The target was single-stranded DNA-binding protein.

Target sequence: MNDIKLLGRLTGNPELKQSASGRVYAWFTVAVPRQNNREEADFIRCVAFDKLAQAIAQHCGKGRQVLAHGRLQVSTSTDAATQQTRYHHTVVVSNTHFLHDPNRATAAA

Starting nanobody, numbered sequentially along its chain: AVQLQASGGGFVQPGGSLRLSCAASGFTSDDPIIGWFRQAPGKEREFVSAIDWGRGILYYADSVKGRFTISRDNSKNTVYLQMNSLRAEDTATYYCAALLGDPALWMHPEGYDYWGQGTQVTVSS

Backbone model:
């Protein structure tokens, strides 16, 4: 089982992009406060595809609180010349609940 | 037109070896990332390995690292996947694909732009 839930805030505006074949995707990072020290956060790189990517880009900006549900994708890279190994971690988001938006204007009354 | 042709699949006993080939043609841009993915019946398509020849970076899923080796023949525009120490869980249809866009999507099948026909690998005693 590979199941991740992230409750946190976007660190910036989502990067909505389109592949060469026309598929829409979005990169974004979620800052998740640490339980032991709320002044520190883990910064979790996320990607979403298709209609979900469009929805995230439409509804989210820097500071938007979200509950993101997805899977952790892990892989390694090796530099052919040096044989140095790096580990890569990305959450592929499959569902998102859009929560508090700190930038939402209050009613003009 | 971009064309990708995967070949070299077959039947092999556990512990055996196979070499898959991905012949690529029709690319007009600089070197794309060429990736291998596999799909067993009832499962999602999963990342196996990829090569970014232009940057000299090789990528492997943890499940195949140390057993599979990806390489490229510069003169033939062909990418190889050498599969050693094969196991029953390696049984799947193997696909090669090309990523021309964001190189950060190398392990995500959703980001690949062009896909070849699959080649079947069956590992059974």
């Amino acid at each position: 089982m590979n199941d991740i839930k992230l409750l946190g805030r976007l660190t910036g505006n989502p990067e909505l992009k389109q592949s060469a074949s026309g598929r829409v995707y979005a990169w974004f990072t979620v800052a998740v406060p640490r339980q032991n020290n709320r002044e520190e956060a883990d910064f979790i790189r996320c990607v979403a595809f298709d209609k979900l990517a469009q929805a995230i880009a439409q509804h989210c900006g820097k500071g938007r609180q979200v509950l993101a549900h997805g899977r952790l994708q892990v892989s390694t890279s090796t530099d052919a010349a040096t044989q140095q190994t790096r580990y890569h971690h990305t959450v592929v988001v499959s569902n998102t609940h859009f929560l508090h938006d700190p930038n939402r204007a209050t009613a003009a009354a | 037109a971009v064309q990708l042709q995967a070949s070299g699949g077959g039947f092999v006993q556990p512990g055996g070896s196979l070499r898959l080939s991905c012949a690529a043609s029709g690319f007009t841009s600089d070197d794309p990332i060429i990736g291998w993915f596999r799909q067993a019946p009832g499962k999602e398509r999963e990342f196996v390995s990829a090569i970014d020849w232009g940057r000299g970076i090789l990528y492997y899923a943890d499940s195949v690292k140390g057993r599979f080796t990806i390489s490229r023949d510069n003169s033939k525009n062909t990418v190889y996947l050498q599969m050693n120490s094969l196991r029953a869980e390696d049984t799947a249809t193997y696909y090669c694909a090309a990523l021309l866009g964001d190189p950060a999507l190398w392990m995500h099948p959703e980001g690949y732009d062009y896909w070849g026909q699959g080649t079947q690998v069956t590992v059974s005693s």

Every structure and binding outcome here came from prediction, not measurement.

Round 1 made the change A104R in the binder's CDR3 loop, where alanine had rested against target W27. In the computational screen, A104R was predicted to strengthen binding. The arginine kept the W27 contact and formed a salt bridge with target E15, although it also came near the positive K17 and R45, and binder K65 lost a hydrogen bond to target T85. The new charge pair probably outweighed these costs, and A104R was carried forward.

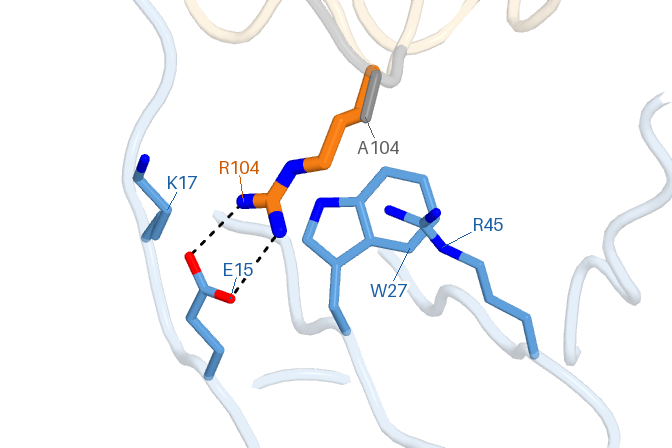
A104R is shown with the old side chain in gray, the new one in orange, and target E15, K17, W27 and R45 in blue. Here and below, any dashes link polar atoms that lie close in one sampled model; the text follows the consensus of the predictions, so the two can differ.

Round 2 combined L58T in CDR2 with H108F in CDR3. L58 had shared a backbone hydrogen bond with target T78, while H108 had lain against target F49, Q73 and T90. Predicted binding under this pair was impaired relative to the best design so far. The binder could not be placed reliably, so no contacts explained the loss, and the pair was dropped.

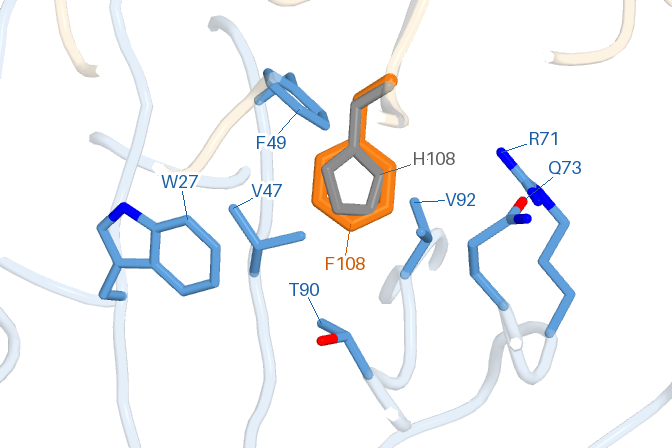
H108F is shown among target W27, V47, F49, R71, Q73, T90 and V92.

Round 3 paired H108F with W106H, replacing a tryptophan that had touched target S75 and H88. The bottom line was greatly improved predicted binding. H106 stayed against H88 and hydrogen-bonded to S75, while F108 met target V47 and V92 as well as Q73 and T90. Elsewhere, binder Y59, D62 and L100 gained contacts with target H88, T76 and A20, respectively, and binder Y60 lost some hydrogen bonding. A smaller polar ring plausibly suited the serine, and a nonpolar ring the valines, but neither change was tested alone. Both joined A104R in the best design so far.

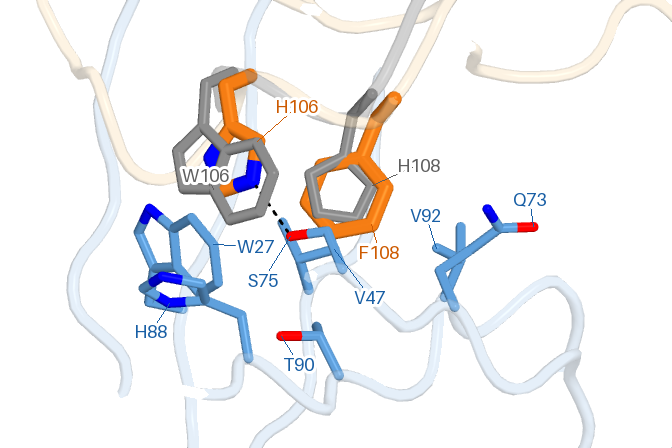
W106H and H108F are shown with target V47, Q73, S75, H88, T90 and V92.

Round 4 tried R104Y and E110D. Binder R104 had paired with target E15, and binder E110 had formed a salt bridge with target R71, touched F49 and made a backbone hydrogen bond to R23. The pair amounted to a downgrade in predicted binding. Y104 lay against target W27 and R45 without the E15 bridge, and the shorter D110 paired with R23 instead of R71. Either lost pairing could have mattered, and neither change was kept.

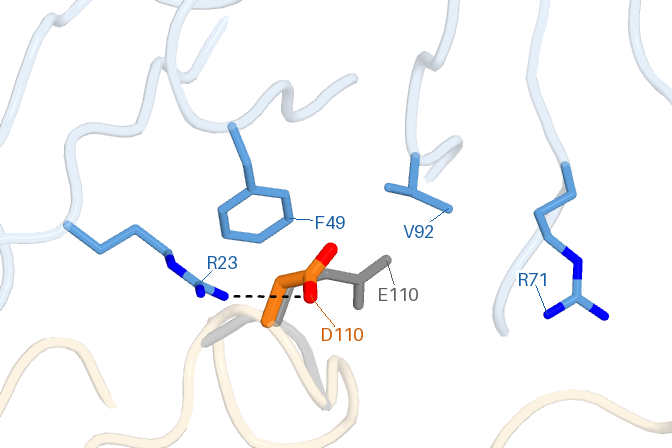
E110D is shown beside target R23, F49, R71 and V92.

Round 5 introduced R104W and M107S, replacing the same arginine and a methionine that had spanned target Q73, V74, S75 and H88. When the pair was modeled, the complex was destabilized. W104 touched target W27, R45 and H88 but could not form a salt bridge, and S107 reached only Q73. Lost charge, lost packing or both may have been responsible, and the pair was set aside.

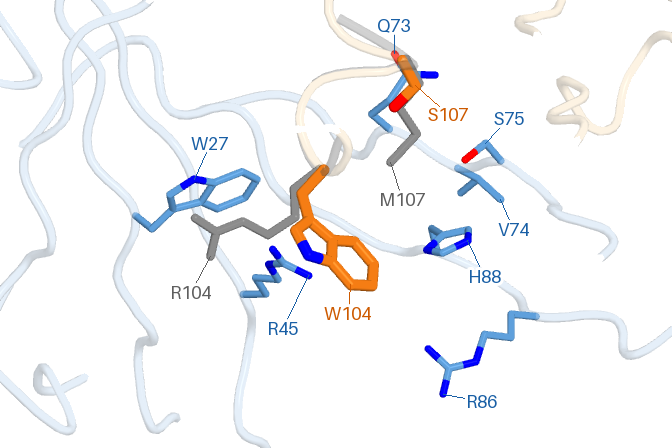
R104W and M107S are shown with target W27, R45, Q73, V74, S75 and H88.

Round 6 tested R104V alone, at the position that had engaged target E15 and W27. The screen predicted that it would weaken binding greatly. Valine retained only the W27 contact. Removing the positive charge near target K17 apparently did not make up for losing the E15 bridge and the reach of a long side chain, so arginine stayed.

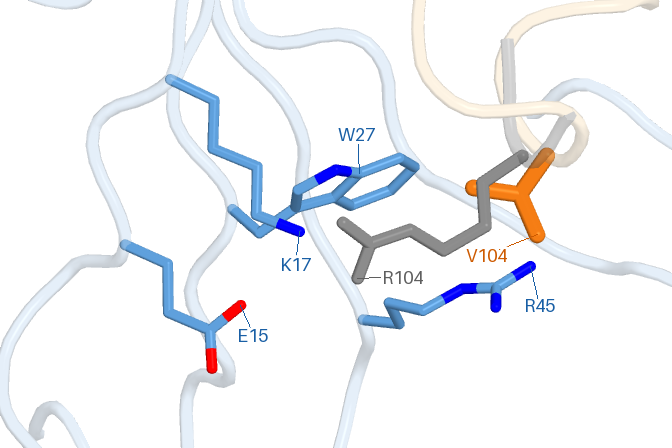
R104V is shown near target E15, K17, W27 and R45.

Round 7 made Y59N in CDR2, where the tyrosine had leaned on target S77 and H88. Computed binding under Y59N was impaired. Asparagine still touched S77 but no longer reached H88, suggesting that the ring was useful because it spanned both residues. Y59 was retained.

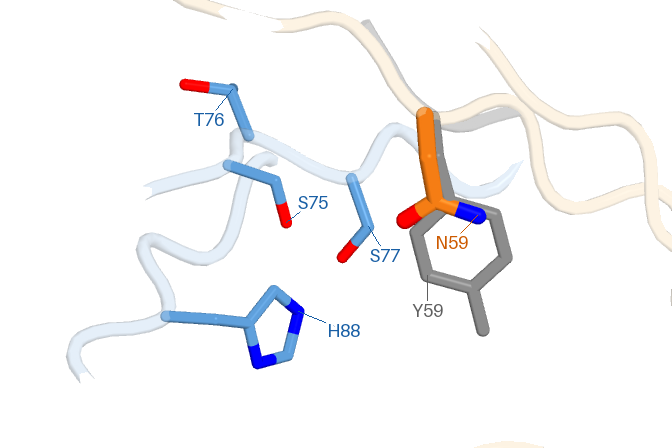
Y59N is shown alongside target S75, T76, S77 and H88.

Round 8 tried R104Y by itself, again replacing the side chain that met target E15 and W27. The result was poorer predicted binding, and the change was discarded. Tyrosine kept W27 but lost the E15 bridge, and the salt bridge from binder D102 to target K17 also disappeared. As with alanine and valine, touching W27 seemed a poor substitute for touching it while also pairing with E15.

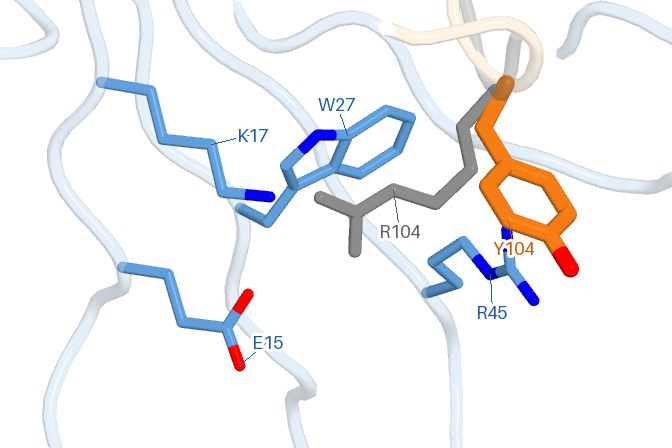
R104Y is shown near target E15, K17, W27 and R45.

Round 9 combined R104Y with L100T, replacing a CDR3 leucine that had rested on target A20. This counted as a large downgrade to predicted binding, and neither change was adopted. T100 only grazed target S19, A20 and S21, Y104 touched target W27 and H88, and binder D113 lost its hydrogen bond to the S21 backbone. Because R104Y alone had cost less, the shorter, more polar residue at 100 probably added to the damage.

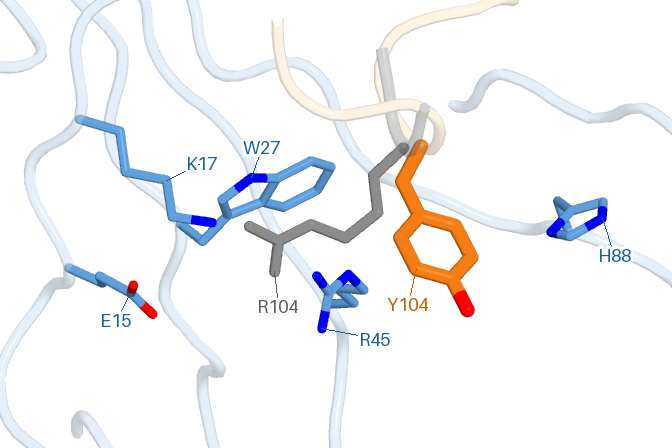
R104Y is shown with target E15, K17, W27, R45 and H88.

Round 10 made L58Y and M107F. L58 had bonded through its backbone to target T78, and M107 had covered target Q73, V74, S75 and H88. When these changes were modeled, the complex was strongly destabilized. Yet both positions kept their partners, with Y58 adding target A80 and F107 adding target T90. The contacts did not explain the loss, though rigid rings may have fitted less well than the side chains they replaced. The pair was dropped.

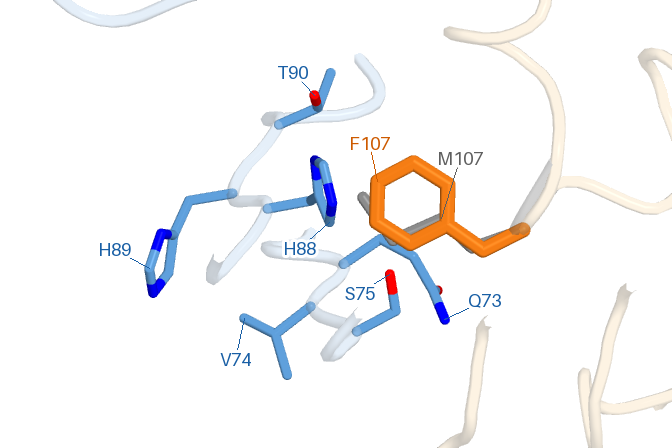
M107F is shown against target Q73, V74, S75, H88, H89 and T90.

Round 11 tested L100I, at the binder's contact with target A20. In the screen, it was predicted to leave binding about unchanged. Isoleucine touched A20 as leucine had, which suggested that a nonpolar side chain of this size served with either branching pattern. The best design so far kept L100.

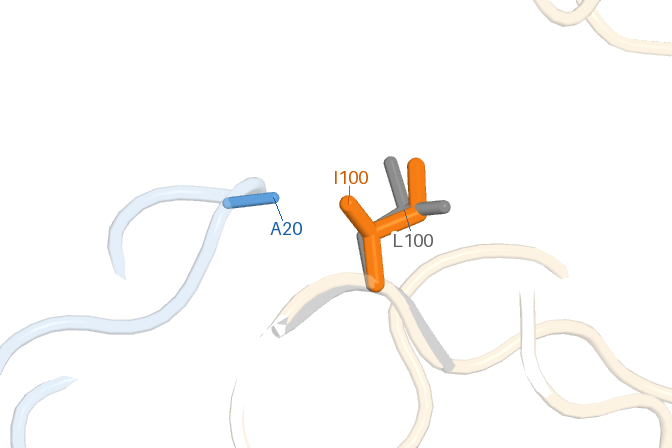
L100I is shown beside target A20.

Round 12 paired D102W with G111Y in CDR3. D102 had formed a salt bridge with target K17 and hydrogen bonds to Y25 and W27, whereas G111 had only brushed target R23 and F49. Predicted binding under the pair was severely impaired, and both were rejected. No dependable model of the complex emerged. Lost polar bonds and crowding by the large rings were plausible causes, but they could not be separated.

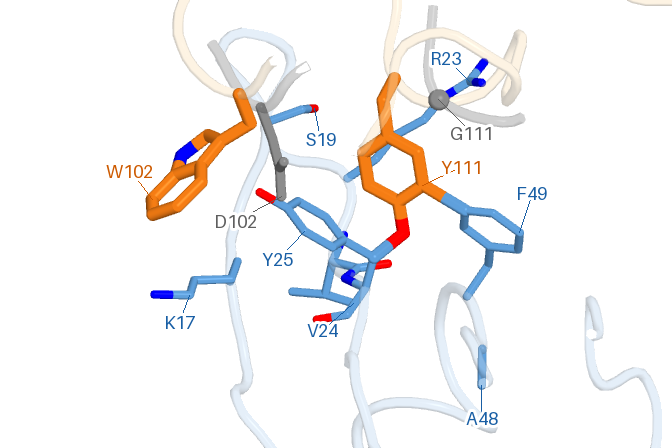
D102W and G111Y are shown with target K17, S19, R23, Y25 and F49.

Round 13 made L105M, where leucine had sat among the target aromatics Y25, W27 and F49. On balance, predicted binding was essentially unaffected. Methionine touched the same rings, while small gains and losses appeared elsewhere: binder M107 gained a backbone hydrogen bond to target Q73, for example, and binder D102 lost its hold on target Y25. The aromatic patch seemed to accept either nonpolar side chain, and L105 remained.

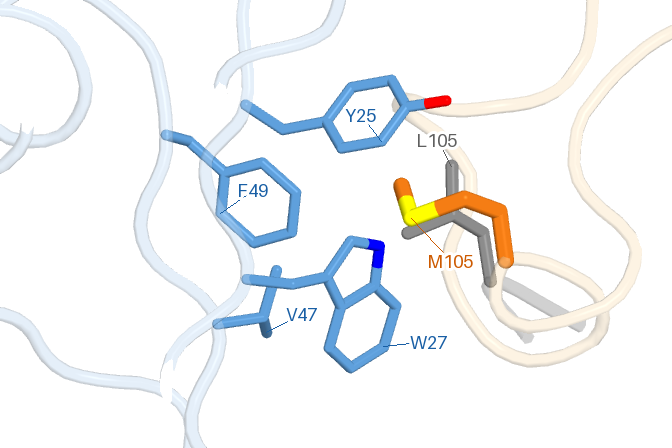
L105M is shown among target Y25, W27, V47 and F49.

Round 14 combined I57L in CDR2 with R104Y. I57 had made only glancing contact with target S77 and T78, while R104 had engaged target E15 and W27. The pair was a large downgrade in predicted binding and was not kept. L57 reached target D79, and Y104 again held W27 without the salt bridge. The drop exceeded that for R104Y alone, hinting at a cost from I57L that its contacts did not explain.

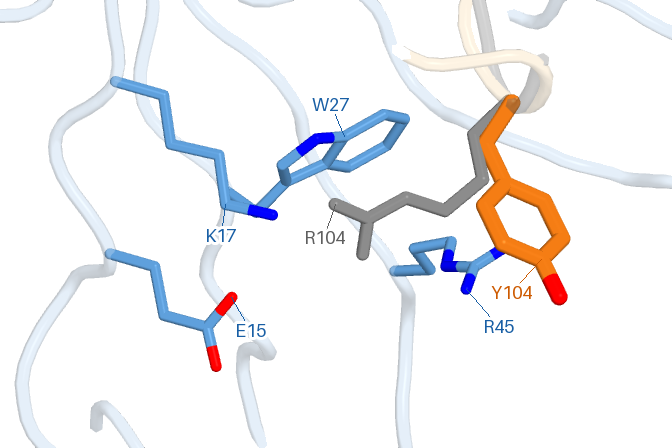
R104Y is shown beside target E15, K17, W27 and R45.

Round 15 tried L58T with H106F. L58 had paired with the backbone of target T78, and H106 had hydrogen-bonded to target S75 while touching H88. In the model, the pair destabilized the complex. T58 preserved the backbone bond, but F106 lay against S75 and H88 without a hydrogen bond, much as tryptophan had. Binder Y59 also lost H88, and binder M107 lost S75. This fitted a preference for histidine at 106, although L58T had also been present in the round 2 loss and could have contributed. Neither was carried forward.

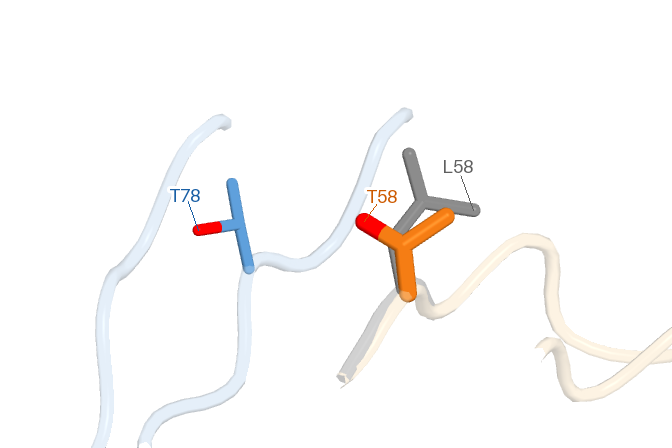
L58T is shown next to target T78.

Round 16 made D102P, replacing the aspartate that had bonded to target K17, Y25 and W27. The screen predicted much weaker binding. Proline barely reached Y25 and made none of those bonds, and binder L100 and D113 lost contacts with target A20 and S19, respectively. Removing the carboxylate was the likely cause, perhaps compounded by proline's constraint on the loop, so D102 stayed.

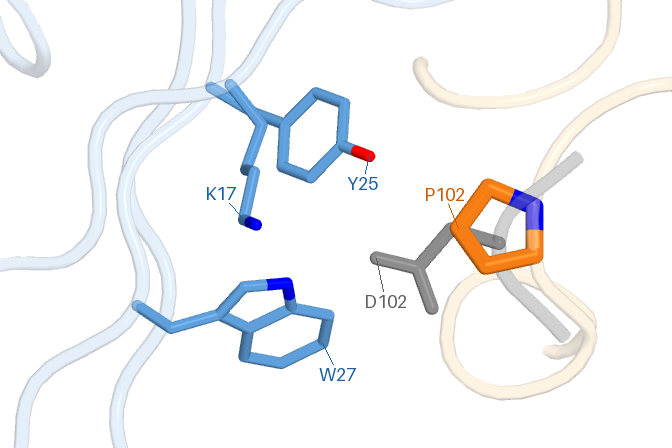
D102P is shown with target K17, Y25 and W27.

Round 17 tested G111A, at the glycine that had skimmed target R23 and F49. Predicted binding under G111A was impaired, and it was not kept. Alanine rested on F49, but binder D102 lost its salt bridge with target K17. Even a methyl group may have shifted the loop enough to disturb a more valuable interaction.

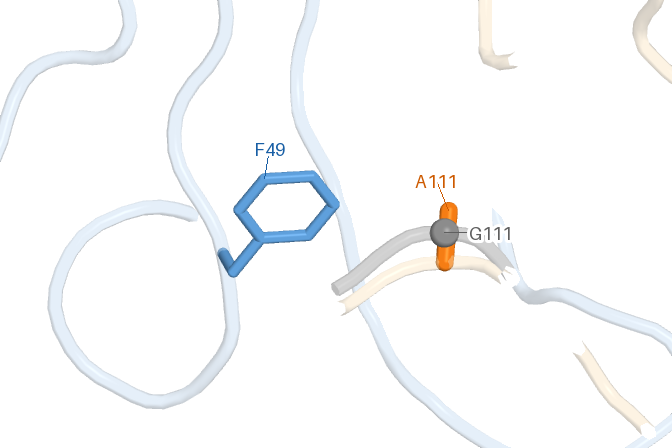
G111A is shown beside target F49.

The best design overall was the one from round 3, carrying A104R, W106H and H108F. It was predicted to bind far better than the starting nanobody, with moderate confidence in the modeled interface.

Final sequence: AVQLQASGGGFVQPGGSLRLSCAASGFTSDDPIIGWFRQAPGKEREFVSAIDWGRGILYYADSVKGRFTISRDNSKNTVYLQMNSLRAEDTATYYCAALLGDPRLHMFPEGYDYWGQGTQVTVSS

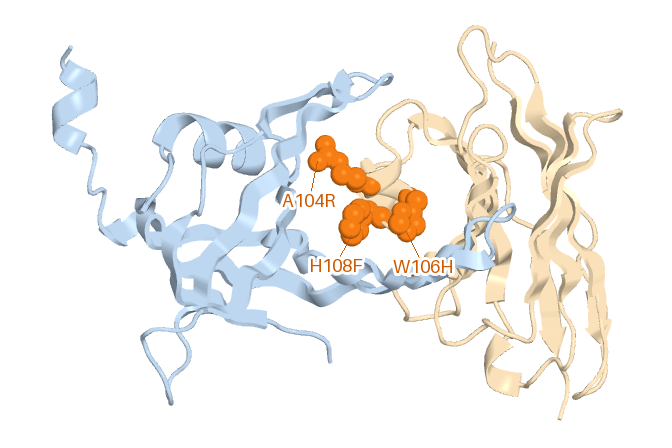
The whole final complex is shown with the target in pale blue, the binder in pale orange and the side chains that differ from the start as orange spheres.

For this target, the predictions favored a binder whose G56, L58 and Y60 paired backbone to backbone with target A80, T78 and T76, with a tyrosine at 59 spanning target S77 and H88. CDR3 supplied most of the side-chain contacts. Its preferred charges were aspartate at 102 for target K17 and arginine at 104 for target E15, with glutamate retained at 110 opposite target R71. Medium-sized nonpolar residues suited position 100 (leucine or isoleucine) and position 105 (leucine or methionine). Histidine at 106 beside target S75 and phenylalanine at 108 against target V47 and V92 were favored as a pair, with methionine kept between them and glycine at 111.

The predictions argued against removing the charge at 102 or 104, shortening Y59 or enlarging G111. They also cautioned against threonine at 58 or 100, leucine at 57, and serine or phenylalanine at 107, although those were seen only alongside other changes. Added contact was no guarantee of better predicted binding, especially when it came at the expense of a salt bridge.